The target is a DUF1918 domain-containing protein from Actinomycetota. The site on it consists of β-strands and neighbouring loops, with hydrophobic side chains flanked by charged and polar ones.

Target sequence: MRAEVGDRIVLKGPVLGEHGRDGEILEVRGAGGEPPYVVRWSDTGVLTLIFPGPDAVIHHYRRHLTKAGS

The binder is an antibody Fv, numbered sequentially along each chain.

Starting sequence: VH: EVQLVQSGAEVKKPGSSVKVSCKASGGSIRHYAFSWVRQAPGQGLEWMGAIVLGYDSINYAQKFQGRVTITADESTSTAYMELSSLRSEDTAVYYCARAEGYDMYIGYWGQGTLVTVSS VL: NFMLTQPHSVSESPGKTVTISCTRSSGITESFQVQWYQQRPGSAPTTVIYENSLRPSGVPDRFSGSIDSSSNSASLTISGLKTEDEADYYCQSFLISDIIHVFGGGTKLTVL

The predicted pose of the binder on its target:
Amino acid sequence: MRAEVGDRIVLKGPVLGEHGRDGEILEVRGAGGEPPYVVRWSDTGVLTLIFPGPDAVIHHYRRHLTKAGS
Amino acid sequence: EVQLVQSGAEVKKPGSSVKVSCKASGGSIRHYAFSWVRQAPGQGLEWMGAIVLGYDSINYAQKFQGRVTITADESTSTAYMELSSLRSEDTAVYYCARAEGYDMYIGYWGQGTLVTVSS
Amino acid sequence: NFMLTQPHSVSESPGKTVTISCTRSSGITESFQVQWYQQRPGSAPTTVIYENSLRPSGVPDRFSGSIDSSSNSASLTISGLKTEDEADYYCQSFLISDIIHVFGGGTKLTVL
């Protein structure tokens, strides 16, 4: 798993249709973009240090980008 | 639901070591933080340290640095805390505690293990 | 390192509201984030508040948490006090920068 500052991390809920939580990655403490991450959660604004599991998803920040015609 | 079951009470002599186990029910312990917290008789809670197995992350409170060793065995879903060079002031109930999610916040507590250090 | 200071004891009558304070020592620039634990005599602690104000499943909404970052203080508020709320209450915080966890000294709540 690799991330950069400004990326979003999403933790899925345990069942279909149940929401998880998402947050902004403020720090990357692992080498090469690897965990752990400092995350600000959308719901609370609280900063946490997380060691995400295999079910976590990283959404890379894409300022002003659109999917260009391939 | 996670259950944390700790090993039984121990009586130890000063200068010896104790190793307390904490078995987690409900699957892999990988990527969860396990903390050890102690409570001397009539006293408050004192954090000793934590481990996150899948990331080789181990952090100890400065007070216990050099005397405490925290380990885990993923194959048995068991965390361990070993405290060496025991003194009478190490008499306490020792709790294991696990984060509820992949963060450091505690959501589950074991039943506690009384360690008595007597001369 | 830092310290968390709590009152040693508080008391209040059934049906009333009590607030337990938790103050972080000065000189810390990280955001203040607080967890609260309830411990009844002879029992392991249980979590009643995390991330300043969130309740774990099963914790009644008469337990609430708040934080005042400007004064480095947090509060646990218990409304509609019941005799079963008589317990020791601990705040806890940590520093992300060096992964240090600290507990407050604890507050004994007596429900008279």
């Amino acid at each position: 798993m690799r991330a950069e500052v400004g990326d979003r991390i999403v933790l899925k809920g345990p069942v279909l249709g149940e929401h998880g939580r998402d947050g902004e990655i403020l720090e990357v403490r692992g080498a090469g973009g690897e965990p752990p991450y400092v995350v600000r959660w959308s719901d609370t604004g609280v900063l946490t240090l997380i060691f995400p599991g295999p079910d976590a998803v990283i959404h890379h920040y894409r300022r002003h980008l659109t999917k260009a015609g391939s | 639901e996670v259950q944390l079951v700790q090993s039984g009470a121990e009586v130890k002599k000063p200068g010896s070591s104790v190793k307390v186990s904490c078995k987690a029910s409900g699957g892999s312990i990988r990527h969860y933080a396990f903390s050890w917290v102690r409570q001397a008789p009539g006293q408050g809670l004192e954090w000793m340290g934590a481990i996150v197995l899948g990331y080789d992350s181990i952090n100890y409170a400065q007070k216990f640095q050099g005397r405490v060793t925290i380990t885990a065995d993923e194959s048995t879903s068991t965390a361990y805390m070993e405290l060496s060079s025991l003194r009478s002031e190490d008499t306490a109930v020792y709790y294991c505690a696990r984060a509820e999610g992949y963060d450091m916040y505690i959501g589950y507590w074991g039943q506690g293990t009384l360690v008595t250090v007597s001369s | 390192n830092f310290m968390l200071t709590q009152p040693h004891s508080v008391s209040e009558s059934p049906g009333k509201t009590v607030t337990i304070s938790c103050t972080r020592s000065s000189g810390i620039t990280e955001s203040f984030q607080v967890q609260w634990y309830q411990q009844r005599p002879g029992s392991a602690p249980t979590t009643v508040i995390y991330e300043n104000s969130l309740r774990p499943s099963g914790v009644p909404d008469r337990f609430s948490g708040s934080i005042d970052s400007s004064s480095n203080s947090a509060s646990l508020t218990i409304s509609g006090l019941k005799t079963e709320d008589e317990a020791d209450y601990y705040c806890q915080s940590f520093l992300i920068s060096d992964i240090i966890h600290v507990f407050g000294g604890g507050t004994k709540l007596t429900v008279l």

All structures and binding outcomes here are computed predictions, and none comes from an experiment.

At the start, the heavy chain gathers around target Phe51 and the loop that follows it. The light chain covers target Val46 to Leu49 and reaches target Arg21 and Arg29. Each step is compared with the parent sequence, meaning the best design up to that point.

## Step 1: heavy-chain Y102F

After heavy-chain Y102F, the binder is predicted to hold the target more loosely than the parent sequence does. In CDR-H3, Tyr102 lies against target Pro52 and Gly53, hydrogen-bonds to target Asp55, and pairs its backbone with that of target Phe51. Phenylalanine gives these up and settles against target Ile50. The missing hydroxyl probably helps position the ring as well as supplying a bond.

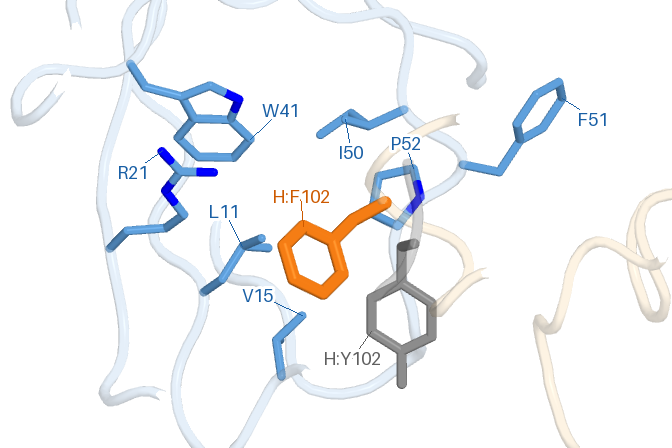
Heavy-chain Y102F, with the old side chain gray, the new one orange, and target residues including Ile50, Phe51 and Pro52 blue. Throughout, dashed lines are the polar contacts of just the one model drawn; the description keeps to bonds found in a majority of the models.

## Step 2: heavy-chain Y102L

Heavy-chain Y102L renders the binder far less potent in predicted binding. Leucine has neither the ring nor the hydroxyl that tyrosine presents to the target loop, which may explain the larger loss. The variant cannot be placed reliably, so its contacts are unknown.

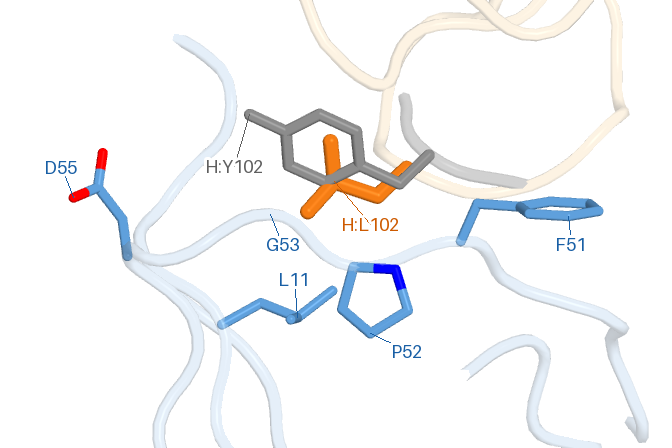
Heavy-chain Y102L with target Phe51, Pro52, Gly53 and Asp55.

## Step 3: heavy-chain D103S

Swapping in heavy-chain D103S is expected to give a stronger binder. At this CDR-H3 position, aspartate and serine alike only graze target Leu49 and Ile50. The new packing appears elsewhere, between heavy-chain His31 and target Pro54 and between heavy-chain Tyr55 and target Pro52. A small, neutral residue plausibly suits these hydrophobic surroundings better than a carboxylate, which is costly to shield from water. The mutation is carried forward.

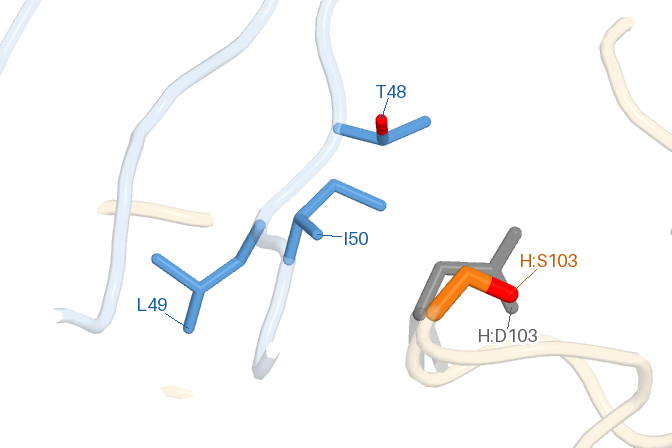
Heavy-chain D103S with target Thr48, Leu49 and Ile50.

## Step 4: light-chain E51W

After light-chain E51W, the modelled hold on the target is far looser than that of the parent sequence. Glu51 in CDR-L2 forms a salt bridge with target Arg21, hydrogen-bonds to target Thr44 and rests on target Val46. No dependable pose emerges for the variant. Tryptophan cannot replace the salt bridge, and its bulk may also fit poorly.

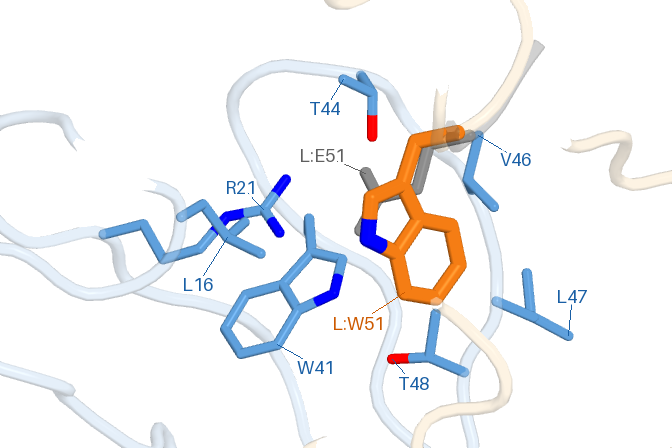
Light-chain E51W, overlaid on the parent's pose, with target Arg21, Thr44 and Val46.

## Step 5: heavy-chain S103W and light-chain Q33H

Together, heavy-chain S103W and light-chain Q33H are predicted to render the binder much less potent. In the parent sequence, heavy-chain Ser103 skims target Leu49 and Ile50, while light-chain Gln33, in CDR-L1, contacts target Val46 and hydrogen-bonds to the backbone of target Leu47. Tryptophan may crowd the interface, and histidine may miss that bond. The variant's placement is uncertain, and the effects cannot be separated.

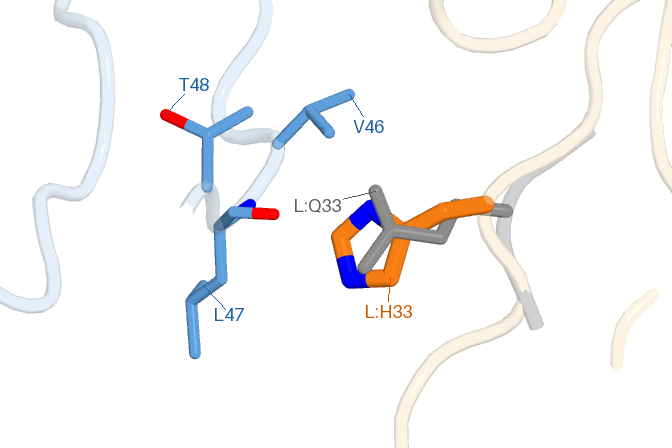
Light-chain Q33H, overlaid on the parent's pose, with target Val46, Leu47 and Thr48.

## Step 6: heavy-chain S103M

Swapping in heavy-chain S103M leaves a weaker predicted binder. Serine's light contact with target Leu49 and Ile50 gives way to a methionine with no lasting partner. Next door, heavy-chain Tyr102 loses its backbone bond and packing with target Phe51 and picks up target Ile50. The longer side chain seems to disturb its neighbour, which fits a preference for a small residue here.

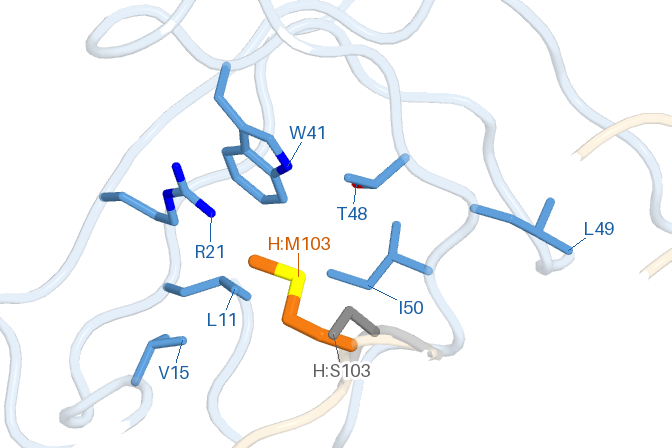
Heavy-chain S103M with target Trp41, Thr48, Leu49 and Ile50.

## Step 7: heavy-chain S57T and Y102F

After heavy-chain S57T and Y102F, the binder is computed to hold on far more loosely. In CDR-H2, Thr57 meets target Phe51 just as serine does. Heavy-chain Phe102 still touches target Leu11, Pro52 and Gly53, but lacks tyrosine's hydrogen bonds and packing with target Phe51 and Asp55. This echoes step 1, although the parent sequence differs and the share due to S57T is unknown.

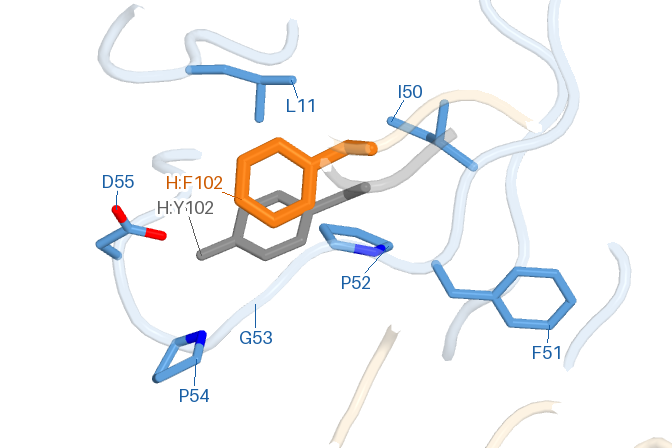
Heavy-chain Y102F with target Leu11, Phe51, Pro52, Gly53 and Asp55.

## Step 8: light-chain N52D

Light-chain N52D renders the binder far less potent in the prediction. Either residue at this CDR-L2 position only brushes target Val46, and elsewhere heavy-chain His31 loses contact with target Pro54. These changes do not explain so large a drop. An extra negative charge beside light-chain Glu51 is one possible cause.

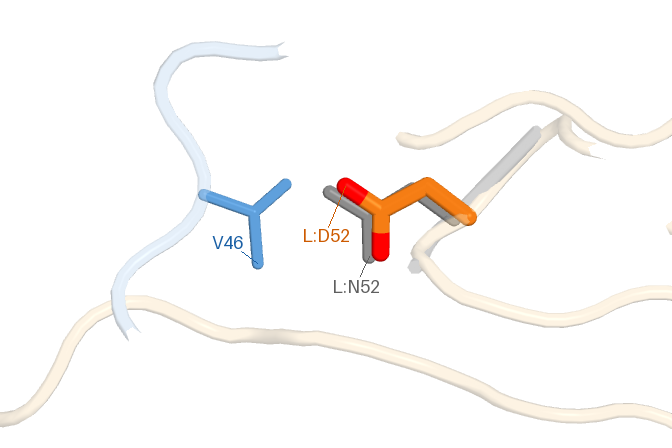
Light-chain N52D with target Val46.

## Step 9: heavy-chain V52G and Y55F

Swapping in heavy-chain V52G and Y55F, both in CDR-H2, is expected to weaken binding. Glycine removes valine's packing against target Phe51. Heavy-chain Tyr55 contacts target Pro35, Phe51 and Pro52 and hydrogen-bonds to the backbone of the last, whereas phenylalanine lies against target Pro36, Leu49, Ile50 and Phe51.

The binder also shifts. Heavy-chain His31 gains a bond to the backbone of target Pro52, but heavy-chain Tyr102 loses its backbone pairing with target Phe51. The new contacts apparently fail to repay the old, though neither mutation can be blamed alone.

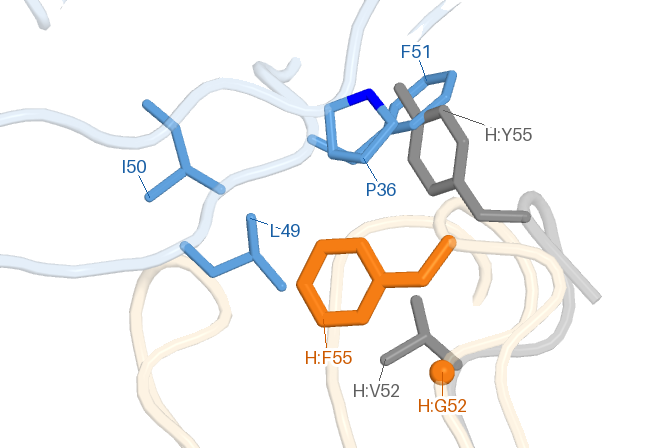
Heavy-chain V52G and Y55F, with the parent overlaid on the new pose, beside target Pro36, Leu49, Ile50 and Phe51.

## Step 10: heavy-chain V52S

After heavy-chain V52S, the predicted grip is far looser than that of the parent sequence. Serine still reaches target Phe51, but heavy-chain Tyr102 loses its packing and backbone bond there, and heavy-chain Tyr55 no longer packs against target Pro52. Valine's branched, nonpolar side chain probably supports the whole arrangement around the target's ring.

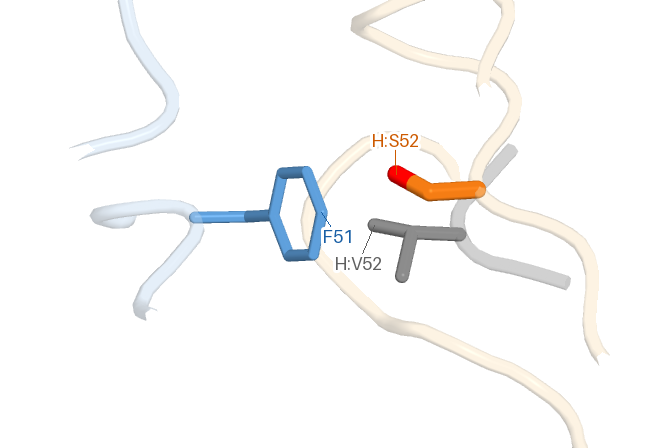
Heavy-chain V52S with target Phe51.

## Step 11: light-chain S57K

Light-chain S57K renders the binder neither clearly more nor less potent in predicted binding. Serine in CDR-L2 grazes target Gly17, and lysine grazes target Leu16 and Glu18 without forming a salt bridge. An opposite charge nearby seems to add little at this edge of the site. The parent sequence is kept.

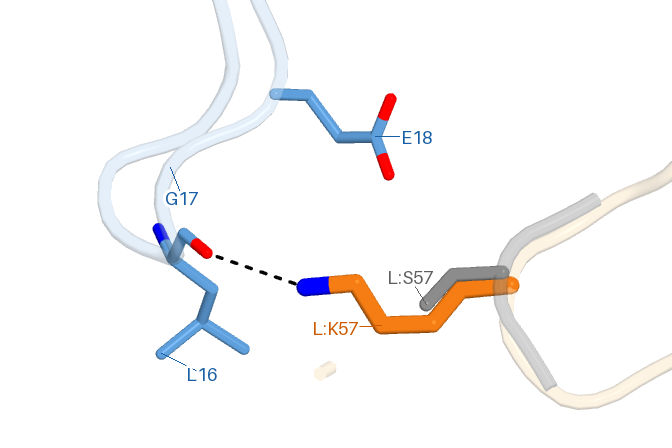
Light-chain S57K with target Leu16, Gly17 and Glu18.

## Step 12: heavy-chain H31F

Swapping in heavy-chain H31F is predicted to make a stronger binder. At this CDR-H1 position, both rings lie against target Gly53 and Pro54. With the partners unchanged, the likely difference is chemical: a more hydrophobic ring suits the surface offered by glycine and proline. The mutation joins the parent sequence.

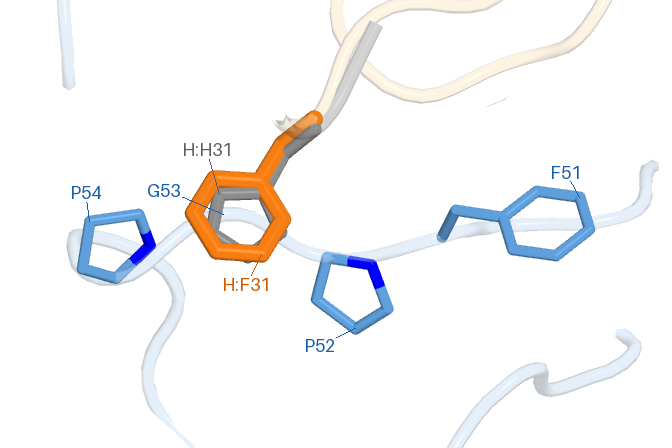
Heavy-chain H31F with target Phe51, Pro52, Gly53 and Pro54.

## Step 13: heavy-chain A99G

After heavy-chain A99G, the binder is expected to hold on more loosely. Neither residue makes a persistent contact with the target, yet heavy-chain Tyr55 loses its packing against target Pro52. The effect is presumably indirect, perhaps because glycine makes the base of CDR-H3 more flexible.

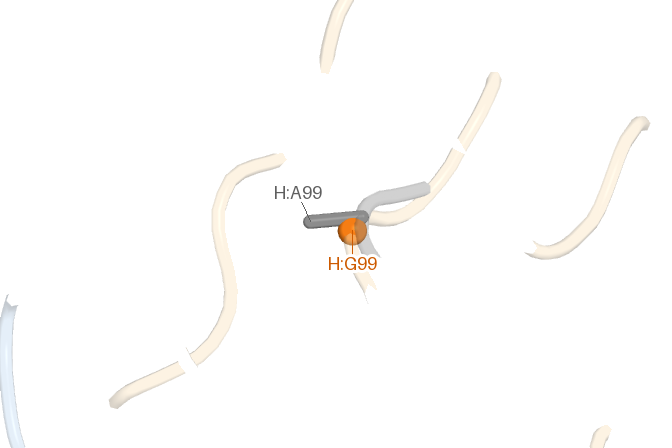
Heavy-chain A99G, with no target residue near enough to draw.

## Step 14: heavy-chain Y55T and E100V

Heavy-chain Y55T and E100V render the binder far less potent in computed binding. Threonine keeps contact with target Phe51 but loses target Pro35 and Pro52, including the backbone hydrogen bond. In CDR-H3, valine removes a negative charge near target Glu18 and packs against target Leu16. That looks helpful, so losing the tyrosine is the likelier cause, although the pair does not prove it.

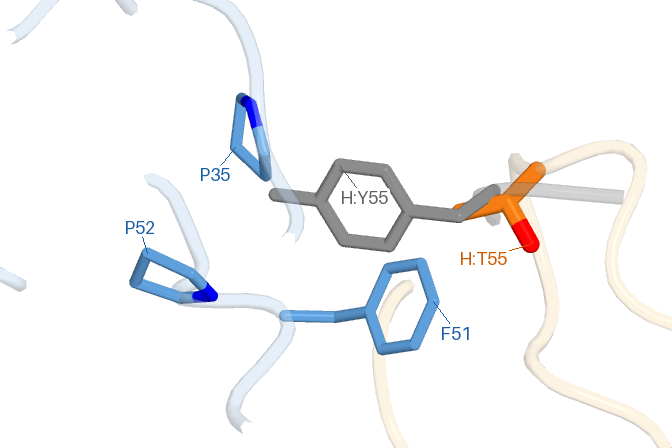
Heavy-chain Y55T with target Pro35, Phe51 and Pro52.

## Step 15: heavy-chain V52W

Swapping in heavy-chain V52W leaves a weaker binder in the prediction. Tryptophan extends valine's contact with target Phe51 to target Leu49 and Ile50. However, heavy-chain Tyr55 trades target Pro35 and Phe51 for target Pro36 and loses its bond to the backbone of target Pro52. The large ring appears to win contacts at its neighbour's expense.

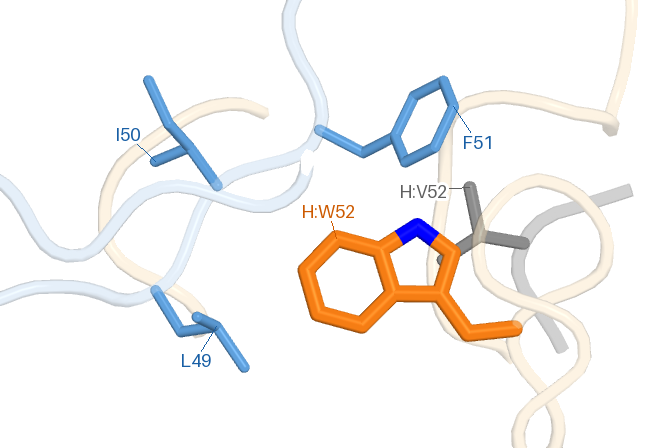
Heavy-chain V52W with target Leu49, Ile50 and Phe51.

## Step 16: heavy-chain F31Y and E100I

After heavy-chain F31Y and E100I, the binder is predicted to hold the target more tightly than the parent sequence does. Tyrosine preserves the ring's packing against target Gly53 and Pro54. Isoleucine only brushes target Glu18, but it replaces a glutamate whose like charge sits close to that residue. Relief of repulsion is a plausible reason, though neither mutation is tested alone. Both are carried forward.

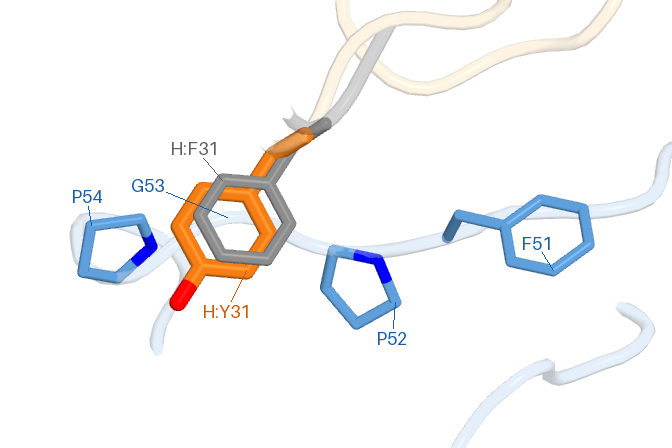
Heavy-chain F31Y with target Phe51, Pro52, Gly53 and Pro54.

## Step 17: heavy-chain Y105I

Heavy-chain Y105I leaves predicted binding potency about unchanged. Tyr105 in CDR-H3 packs against target Thr48 and hydrogen-bonds to it, while isoleucine scarcely reaches it. The bond may be worth little more than the bonds to water it replaces. The parent sequence stays as it is.

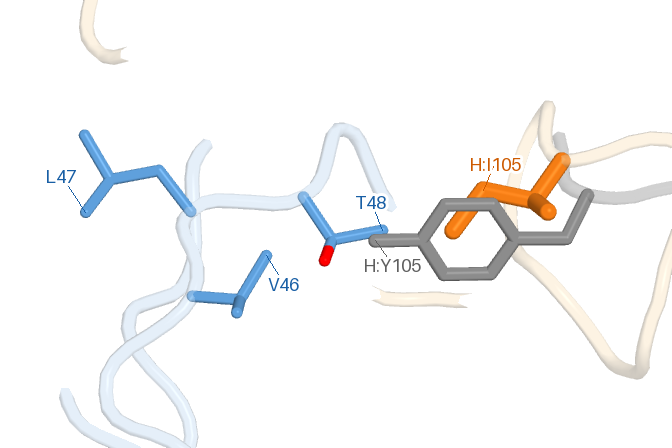
Heavy-chain Y105I with target Val46, Leu47 and Thr48.

## Step 18: heavy-chain Y105L

Swapping in heavy-chain Y105L is expected to give a roughly equally good binder. Leucine gives up tyrosine's contact with target Thr48 and finds no stable replacement, while light-chain Ser57 gains a backbone hydrogen bond with target Leu16. That may compensate, but step 17 already suggests that this tyrosine contributes little. The mutation is not retained.

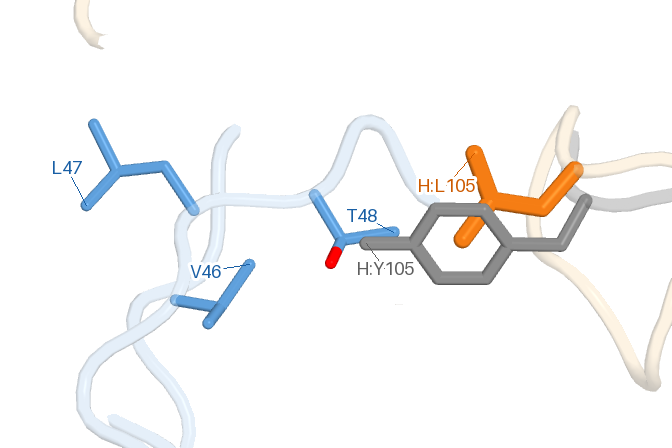
Heavy-chain Y105L with target Val46, Leu47 and Thr48.

## The best design and what the target wants

The best design is that of step 16, with far stronger predicted binding than the start and a confidently modelled interface. It differs from the start by heavy-chain H31Y, E100I and D103S.

Final sequence: VH: EVQLVQSGAEVKKPGSSVKVSCKASGGSIRYYAFSWVRQAPGQGLEWMGAIVLGYDSINYAQKFQGRVTITADESTSTAYMELSSLRSEDTAVYYCARAIGYSMYIGYWGQGTLVTVSS VL: NFMLTQPHSVSESPGKTVTISCTRSSGITESFQVQWYQQRPGSAPTTVIYENSLRPSGVPDRFSGSIDSSSNSASLTISGLKTEDEADYYCQSFLISDIIHVFGGGTKLTVL

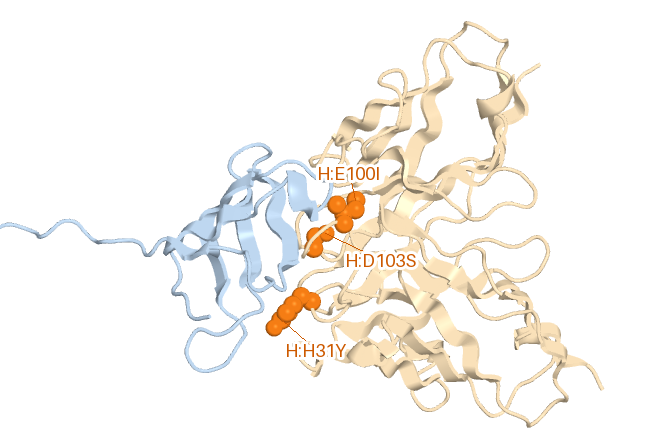
The final complex, with the target pale blue, the binder pale orange, and side chains that differ from the start as orange spheres.

The predictions favor a binder built around target Phe51 and its loop. They call for tyrosine at heavy-chain 102, bonding to target Asp55 and the backbone of target Phe51, and probably tyrosine at heavy-chain 55, bonding to the backbone of target Pro52. Heavy-chain 52 does best with the compact, hydrophobic valine. Around this core, they favor a phenylalanine or tyrosine ring at heavy-chain 31, a small neutral residue at heavy-chain 103 and, less certainly, a nonpolar one at heavy-chain 100.

On the other side of the site, they favor keeping light-chain Glu51 opposite target Arg21. Light-chain Gln33 bonds to the backbone of target Leu47, and light-chain Phe94, Ile96 and Ile99 cover target Leu49, though their individual worth is untested. Heavy-chain 105 and light-chain 57 tolerate the replacements tried.

The predictions argue against an acid at light-chain 52 or heavy-chain 103, extra bulk at heavy-chain 52 or 103, and glycine at heavy-chain 99. Above all, they disfavor mutations that disturb the hydrogen bonds of heavy-chain Tyr55 and Tyr102, even when new packing appears in exchange.